# Mutations in a nanobody directed at a DUF5615 domain-containing protein

The target is a bacterial DUF5615 domain-containing protein.

Target sequence: MSLQFLIDENLSNQYCIQLLRRSPQLVVHAIGQEGVPGYGAPDPEILRWCEDNDFVLVTEDRRSMPGHLEAHLAAGGHVPGILTLRPWASMGEVIEELLLLADVAVPDDLRDQLVFIPV

Starting nanobody, numbered sequentially: EVQLVESGGGLVQPGGSLRLSCAASGFSLRFSRLSWVRQAPGKGLEWVATIIQLRDSIDYVDSVKGRFTISRDNAKKSLYLQMNSLRAEDTAVYYCAKESNRSSDPGSFYRGQGTLVTVSS

Predicted structure:
Amino acid sequence: MSLQFLIDENLSNQYCIQLLRRSPQLVVHAIGQEGVPGYGAPDPEILRWCEDNDFVLVTEDRRSMPGHLEAHLAAGGHVPGILTLRPWASMGEVIEELLLLADVAVPDDLRDQLVFIPV
Amino acid sequence: EVQLVESGGGLVQPGGSLRLSCAASGFSLRFSRLSWVRQAPGKGLEWVATIIQLRDSIDYVDSVKGRFTISRDNAKKSLYLQMNSLRAEDTAVYYCAKESNRSSDPGSFYRGQGTLVTVSS
Repeated sequence: MSLQFLIDENLSNQYCIQLLRRSPQLVVHAIGQEGVPGYGAPDPEILRWCEDNDFVLVTEDRRSMPGHLEAHLAAGGHVPGILTLRPWASMGEVIEELLLLADVAVPDDLRDQLVFIPV
Repeated sequence: EVQLVESGGGLVQPGGSLRLSCAASGFSLRFSRLSWVRQAPGKGLEWVATIIQLRDSIDYVDSVKGRFTISRDNAKKSLYLQMNSLRAEDTAVYYCAKESNRSSDPGSFYRGQGTLVTVSS
């Protein structure tokens, strides 16, 4: 029932570390870890993986990701959600928002949506 | 597809009240920044109020504080603006607004066609 987060490769490796420090029961992985997409995986492949494994993608890709989502949905796919960082967001602000979302959101709340964070 | 449809405007006397509604679809109200904006005749858009349900945050432009109340109903997928103690300067077309999720166009927002509020004796 809880959200699971996949951290995009372009984000600091501190996101996983700090999230787990504050919420040890959280399921969070980063691109490049064992069992998840490797470094350099194209966005369409990442979206398919997120769909198959029920992960919400956390990314800085504000420009191309909306188009990738549209294409994924048009091909009959779905995503648990995409959270895209605002340009001015600090790591601390993003971590607080992710923790709040994990506390209050259920999987269907973000289905097939791209949401800018902090909201 | 994001859709927003405003309703509830009309002619009202100064000091009167109106409740505006916005029917919303295609996105989660709970996880969105939602606003009311207005456009007086011959003027630009003016921000009126914003609600961010996730953080229990509500803000108003100073000129409406204490008179207007923004709210939402997630089950009805609706945003509301209760307007009390209306004044002539509140006359405007009112729009509900949602931030665009296309980052290549910053500052853009979705809105409906609006609902006209006229405050006149």

All structures and binding effects are predictions drawn from computer-generated interfaces, not measurements.

Step 1. The binder is mutated from S to G at position 103 in CDR3, where the serine grazes target F116. Following this mutation, the complex is predicted to be about equally stable, so the starting nanobody remains the parent sequence, the best design so far. G103 lightly touches target R62 and F116, binder P106 settles against F116, and binder R33 loses its packing on target V119. The serine side chain seems to contribute little.

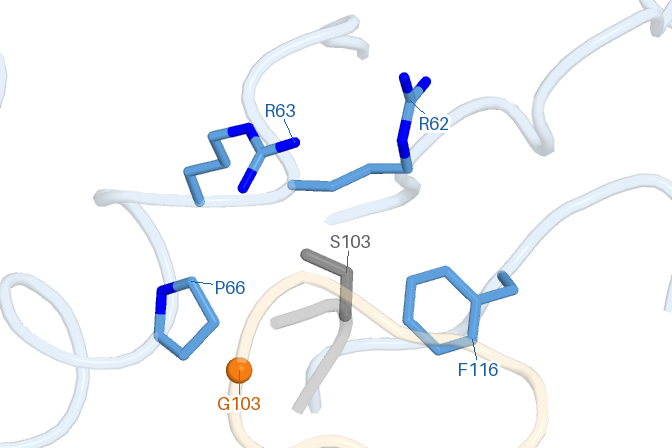
S to G at binder position 103, with the old side chain in gray, the new residue in orange and target R62, R63, P66 and F116 in blue. Each close-up shows one of several predicted models, with close polar atoms joined by dashes; the text counts only contacts that most of the models share.

Step 2. The mutation is R to Y at position 33 in CDR1. The arginine rests against target V119 and hydrogen-bonds to its backbone, while lying near the like-charged target R86. Predicted binding is worse than that of the parent sequence, which is kept. The variant cannot be placed reliably on the target, so loss of the hydrogen bond is only a possible cause.

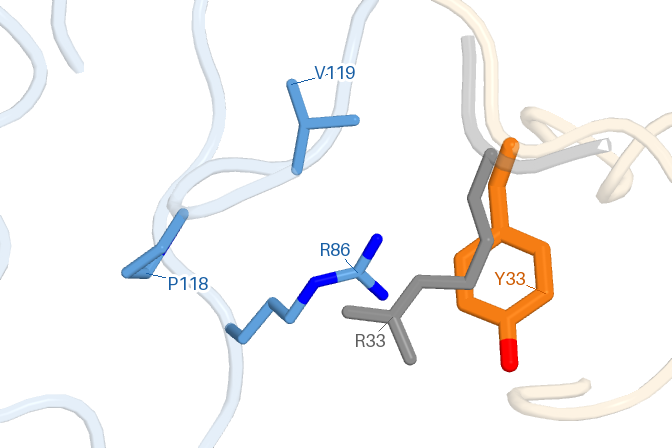
R to Y at binder position 33, with target R86, P118 and V119.

Step 3. R to Y at position 33 is combined with N to S at position 101 in CDR3. The old residues contact target V119 and L114, respectively. In predicted binding, the advantage goes to the parent sequence. Again no dependable pose emerges. The tyrosine is unfavorable alone and may account for the result, leaving the serine's effect unknown.

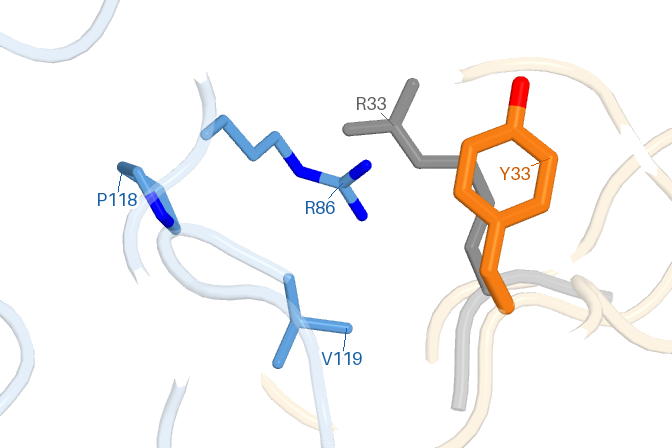
R to Y at binder position 33 in the double mutant, with target R86, P118 and V119.

Step 4. Two mutations are made: L to M at position 34 in CDR1 and S to P at position 104 in CDR3. L34 has no persistent target contact, and S104 only brushes target R62. The variant's predicted affinity rises above that of the parent sequence, and both mutations are carried forward. M34 likewise makes no lasting contact, whereas P104 packs against target P87 and F116. Proline plausibly suits these nonpolar rings and may stiffen the loop, but the step does not separate the two mutations.

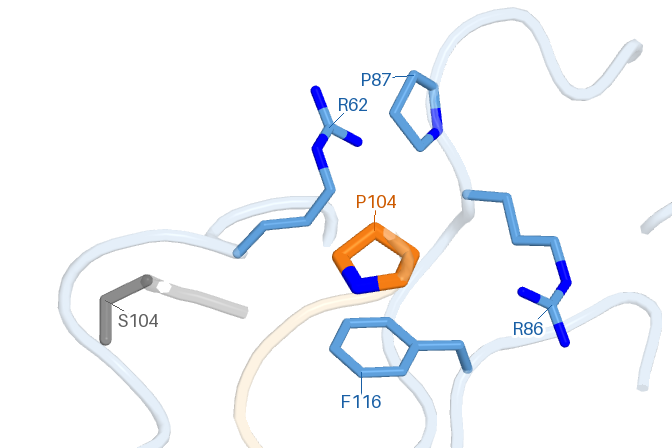
S to P at binder position 104, with the old binder laid onto the new pose beside target R62, R86, P87 and F116.

Step 5. The mutation is S to D at position 108, a CDR3 site that does not consistently touch the target. In this model, it appears to leave the binder better at binding, and D108 joins the parent sequence. The aspartate makes no steady contact either, so the contacts do not explain the gain. An effect on overall charge or loop shape is conceivable.

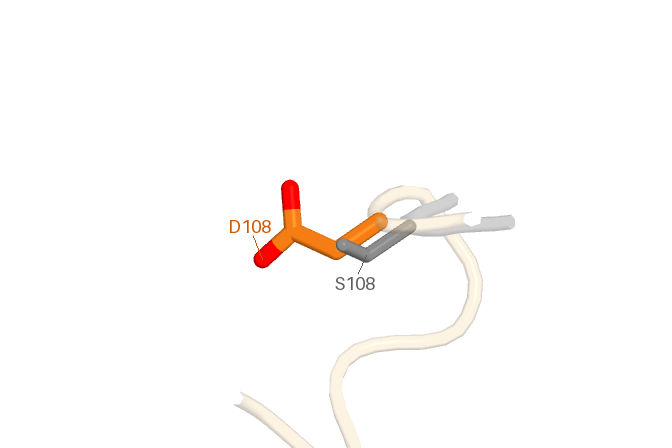
S to D at binder position 108, with no target residue close enough to be drawn.

Step 6. R to A at position 33 is paired with N to S at position 101. R33 holds target V119, and N101 now skims target P66, L114 and F116. Following these mutations, the modelled complex is less stable, and neither is kept. A33 scarcely reaches V119, while S101 hydrogen-bonds to the backbone of L114. The new bond probably fails to make up for the lost arginine contacts, although neither mutation is tested alone.

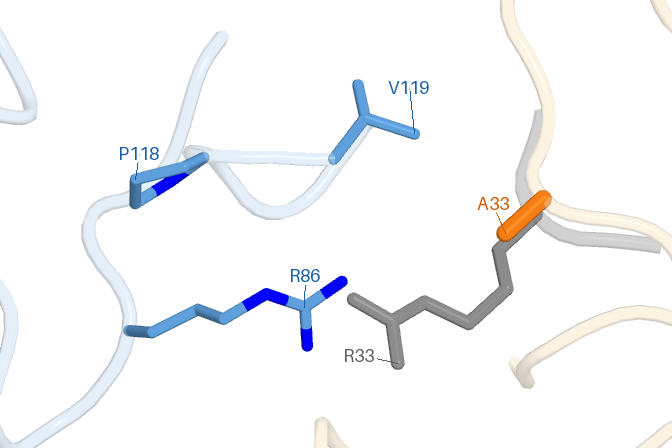
R to A at binder position 33, with target R86, P118 and V119.

Step 7. The mutation is F to R at position 31 in CDR1, where the ring lies against target L101, V104, A105, D109 and L110. Computed binding is far worse than that of the parent sequence, which stands. No trustworthy pose is obtained. This mostly helical patch is largely nonpolar and probably accommodates a charged side chain poorly, despite the presence of D109.

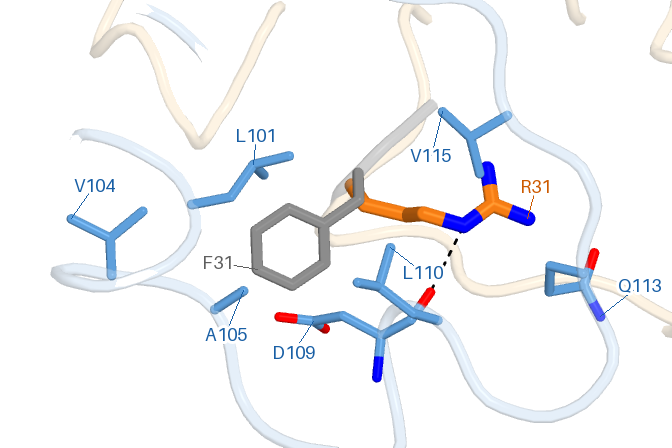
F to R at binder position 31, with target L101, V104, A105, D109, L110, Q113 and V115.

Step 8. The same site, facing the same patch, is mutated from F to V at position 31. The predicted advantage lies with the variant, which becomes the parent sequence. V31 retains packing on target L101, D109 and L110. Binder S28 now packs against and hydrogen-bonds to D109, and binder G26 takes over its backbone hydrogen bond to target Q113. Binder R30 loses its bond to the backbone of target V104. The smaller nonpolar side chain seems to let CDR1 settle into a more favorable arrangement.

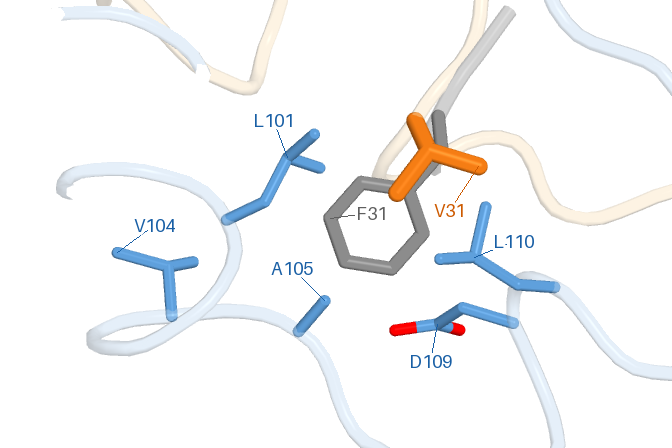
F to V at binder position 31, with target L101, V104, A105, D109 and L110.

Step 9. The mutation is L to W at position 54 in CDR2, where the leucine sits among target E97, L100, L101, V104 and V119. The variant's expected affinity sinks far below that of the parent sequence, so L54 stays. W54 keeps these contacts except E97. Binder R55 loses its hydrogen bond to the V119 backbone, although binder R30 regains its bond to the V104 backbone. The indole is probably too bulky to fit without disturbing its neighbor R55.

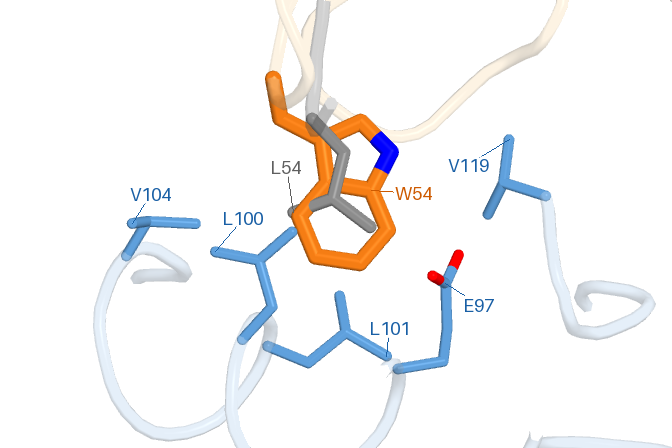
L to W at binder position 54, with target E97, L100, L101, V104 and V119.

Step 10. R to Y at position 33 is made in the current parent sequence, where the arginine still engages target V119 near target R86. In this model, the mutation appears to leave the binder worse at binding, and it is dropped. Y33 rests on V119 without the backbone hydrogen bond. That bond seems to be worth more than relief from the nearby positive charge.

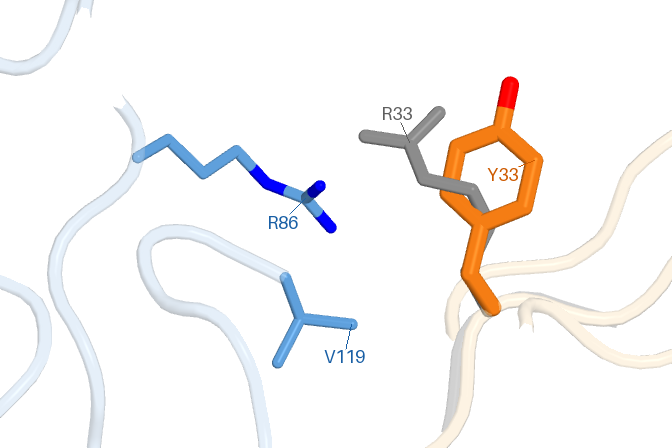
R to Y at binder position 33, with target R86 and V119.

Step 11. The mutation is P to L at position 104, where the proline now leans on target F116. The resulting complex is predicted to be about as stable as before, and P104 is retained. L104 packs against target R86, P87 and F116. Either nonpolar side chain seems adequate, with leucine's wider reach perhaps offsetting the loss of proline's rigidity.

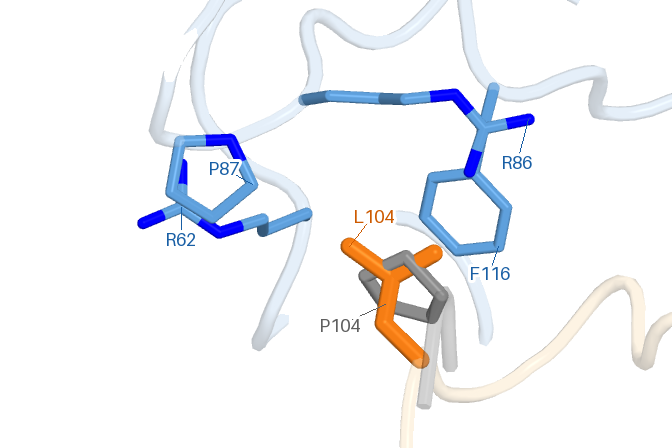
P to L at binder position 104, with target R62, R86, P87 and F116.

Step 12. V to F at position 31 and P to S at position 104 restore two starting residues. V31 contacts target L101, D109 and L110, and P104 contacts target F116. Predicted binding is far worse than that of the parent sequence, which is unchanged. F31 adds target V104 and A105 but loses L110, while binder S104 still meets F116. The backbone bond to target Q113 returns from binder G26 to S28, which gives up its contacts with D109. Step 8 suggests that the phenylalanine explains part of the loss, and removing the proline may add to it.

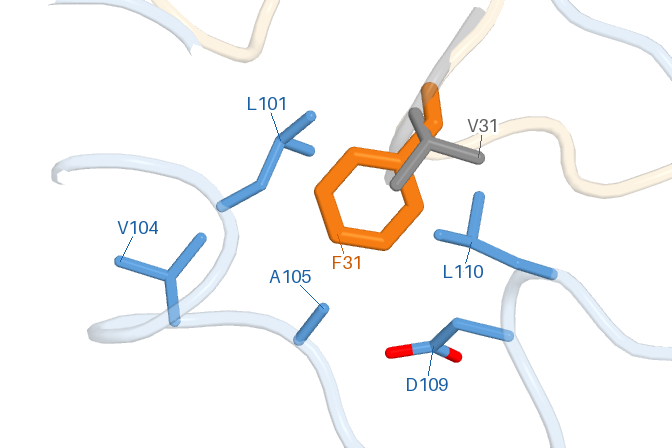
V to F at binder position 31, with target L101, V104, A105, D109 and L110.

Step 13. The mutation is N to D at position 101, where the asparagine makes glancing contact with target P66, L114 and F116. In computed binding, the variant roughly ties with the parent sequence and is not adopted. D101 packs against L114 but forms no salt bridge, which may be why the added charge brings no benefit.

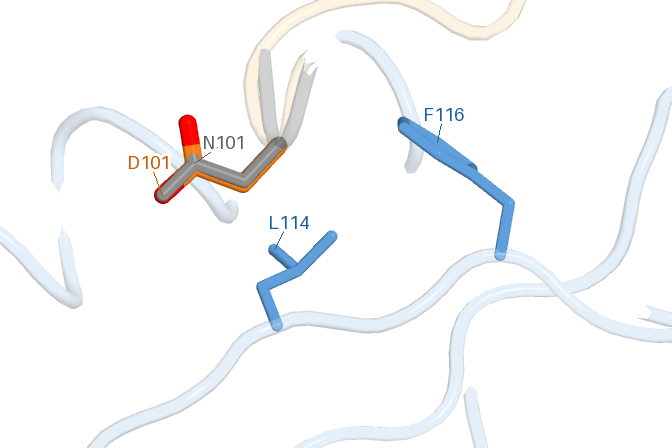
N to D at binder position 101, with target L114 and F116.

Step 14. R to L at position 33 replaces the side chain that packs against and hydrogen-bonds to target V119. The variant's modelled affinity falls below that of the parent sequence, and R33 remains. L33 makes only marginal contact with V119. Like tyrosine and alanine, leucine does not reproduce the backbone bond, suggesting that the site calls for arginine's reach and hydrogen-bond donors.

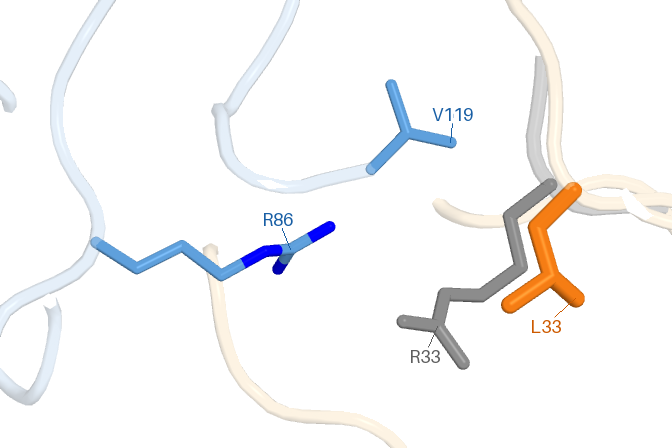
R to L at binder position 33, with target R86 and V119.

Step 15. The mutation is N to M at position 101, where the asparagine lies at the fringe of target P66, L114 and F116. In this model, it appears to leave the binder no better or worse at binding, so N101 is kept. M101 packs against target P66, E70 and L114, and binder E99 gains packing on F116. The extra contacts bring no clear gain, possibly because ordering a flexible side chain has a cost.

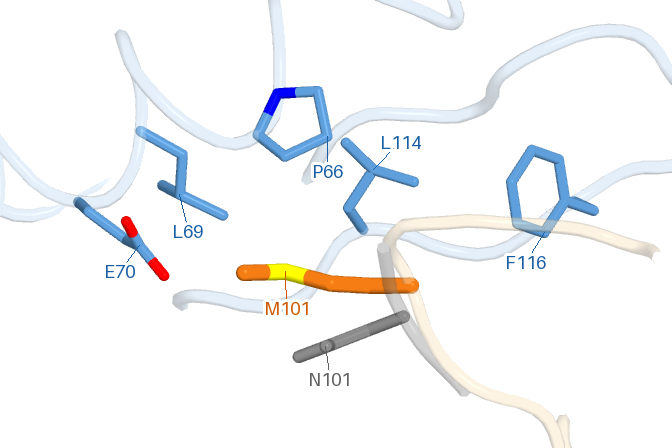
N to M at binder position 101, with target P66, L69, E70, L114 and F116.

Step 16. The mutation is E to Y at position 99 in CDR3, where the glutamate forms a salt bridge with target R86. Following this mutation, the complex is predicted to be far less stable, and E99 stays. Y99 finds no lasting partner on the target. Binder G26 loses its bond to target Q113, binder V31 leaves target L110, and binder R33 is no longer near R86. The salt bridge probably helps position the binder and may offset the repulsion between the two arginines.

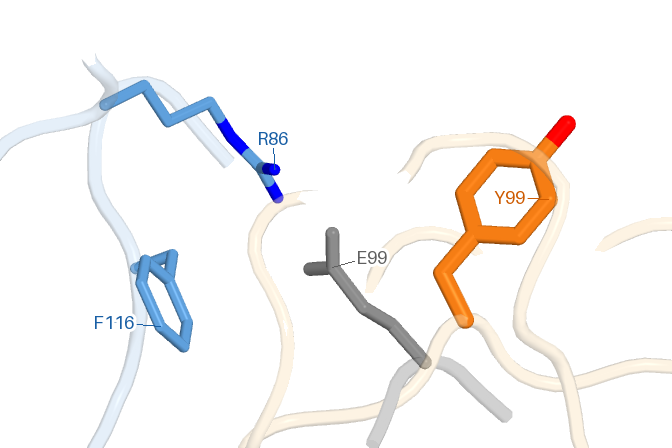
E to Y at binder position 99, with target R86 and F116.

Step 17. The mutation is S to W at position 103, where the serine just reaches target F116. Predicted binding is worse than that of the parent sequence, which is retained. W103 lies against target R62 and P87, but binder P104 loses its packing on F116. Since glycine is tolerated here, the likely problem is bulk that displaces the loop.

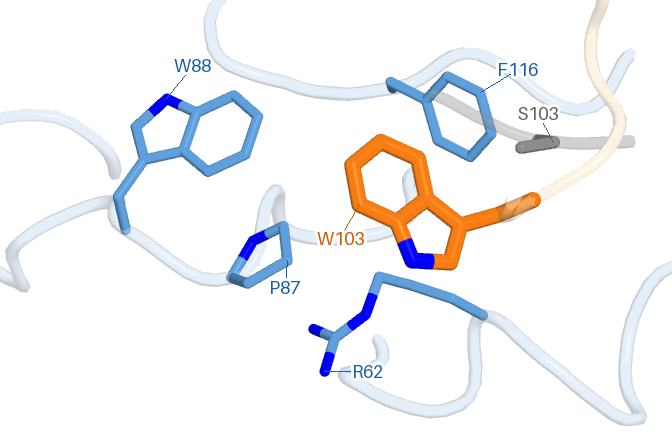
S to W at binder position 103, with target R62, P87, W88 and F116.

The highest-ranked variant is that of step 8, which carries F to V at position 31, L to M at position 34, S to P at position 104 and S to D at position 108. It is predicted to bind far better than the starting nanobody, and its interface is modelled with confidence.

Final sequence: EVQLVESGGGLVQPGGSLRLSCAASGFSLRVSRMSWVRQAPGKGLEWVATIIQLRDSIDYVDSVKGRFTISRDNAKKSLYLQMNSLRAEDTAVYYCAKESNRSPDPGDFYRGQGTLVTVSS

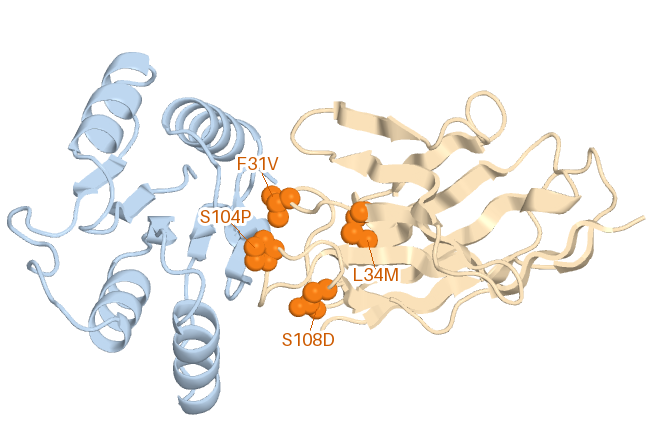
The whole final complex, with the target in pale blue, the binder in pale orange and the side chains that differ from the start as orange spheres.

The predictions favor moderately sized aliphatic side chains against the target's nonpolar helical surface: binder V31 on target L101 and L110, and binder L54 on target L100, L101 and V104. Around V31, binder S28 and R30 engage target D109, and the G26 backbone bonds to target Q113. Binder I52 covers target V119, and either proline or leucine at binder position 104 suits target F116.

The favored polar contacts are salt bridges from binder E99, R30, R55 and R102 to target R86, D109, E97 and E70, respectively, together with hydrogen bonds from binder R33 and R55 to the target V119 backbone. Of these binder residues, only R33 and E99 are tested by mutation. Aspartate is preferred to serine at binder position 108 without an evident contact, and position 101 accepts N, D or M about equally. The predictions argue against arginine or a return to phenylalanine at binder position 31, tryptophan at 54 or 103, and replacements that give up the R33 hydrogen bond or the E99 salt bridge.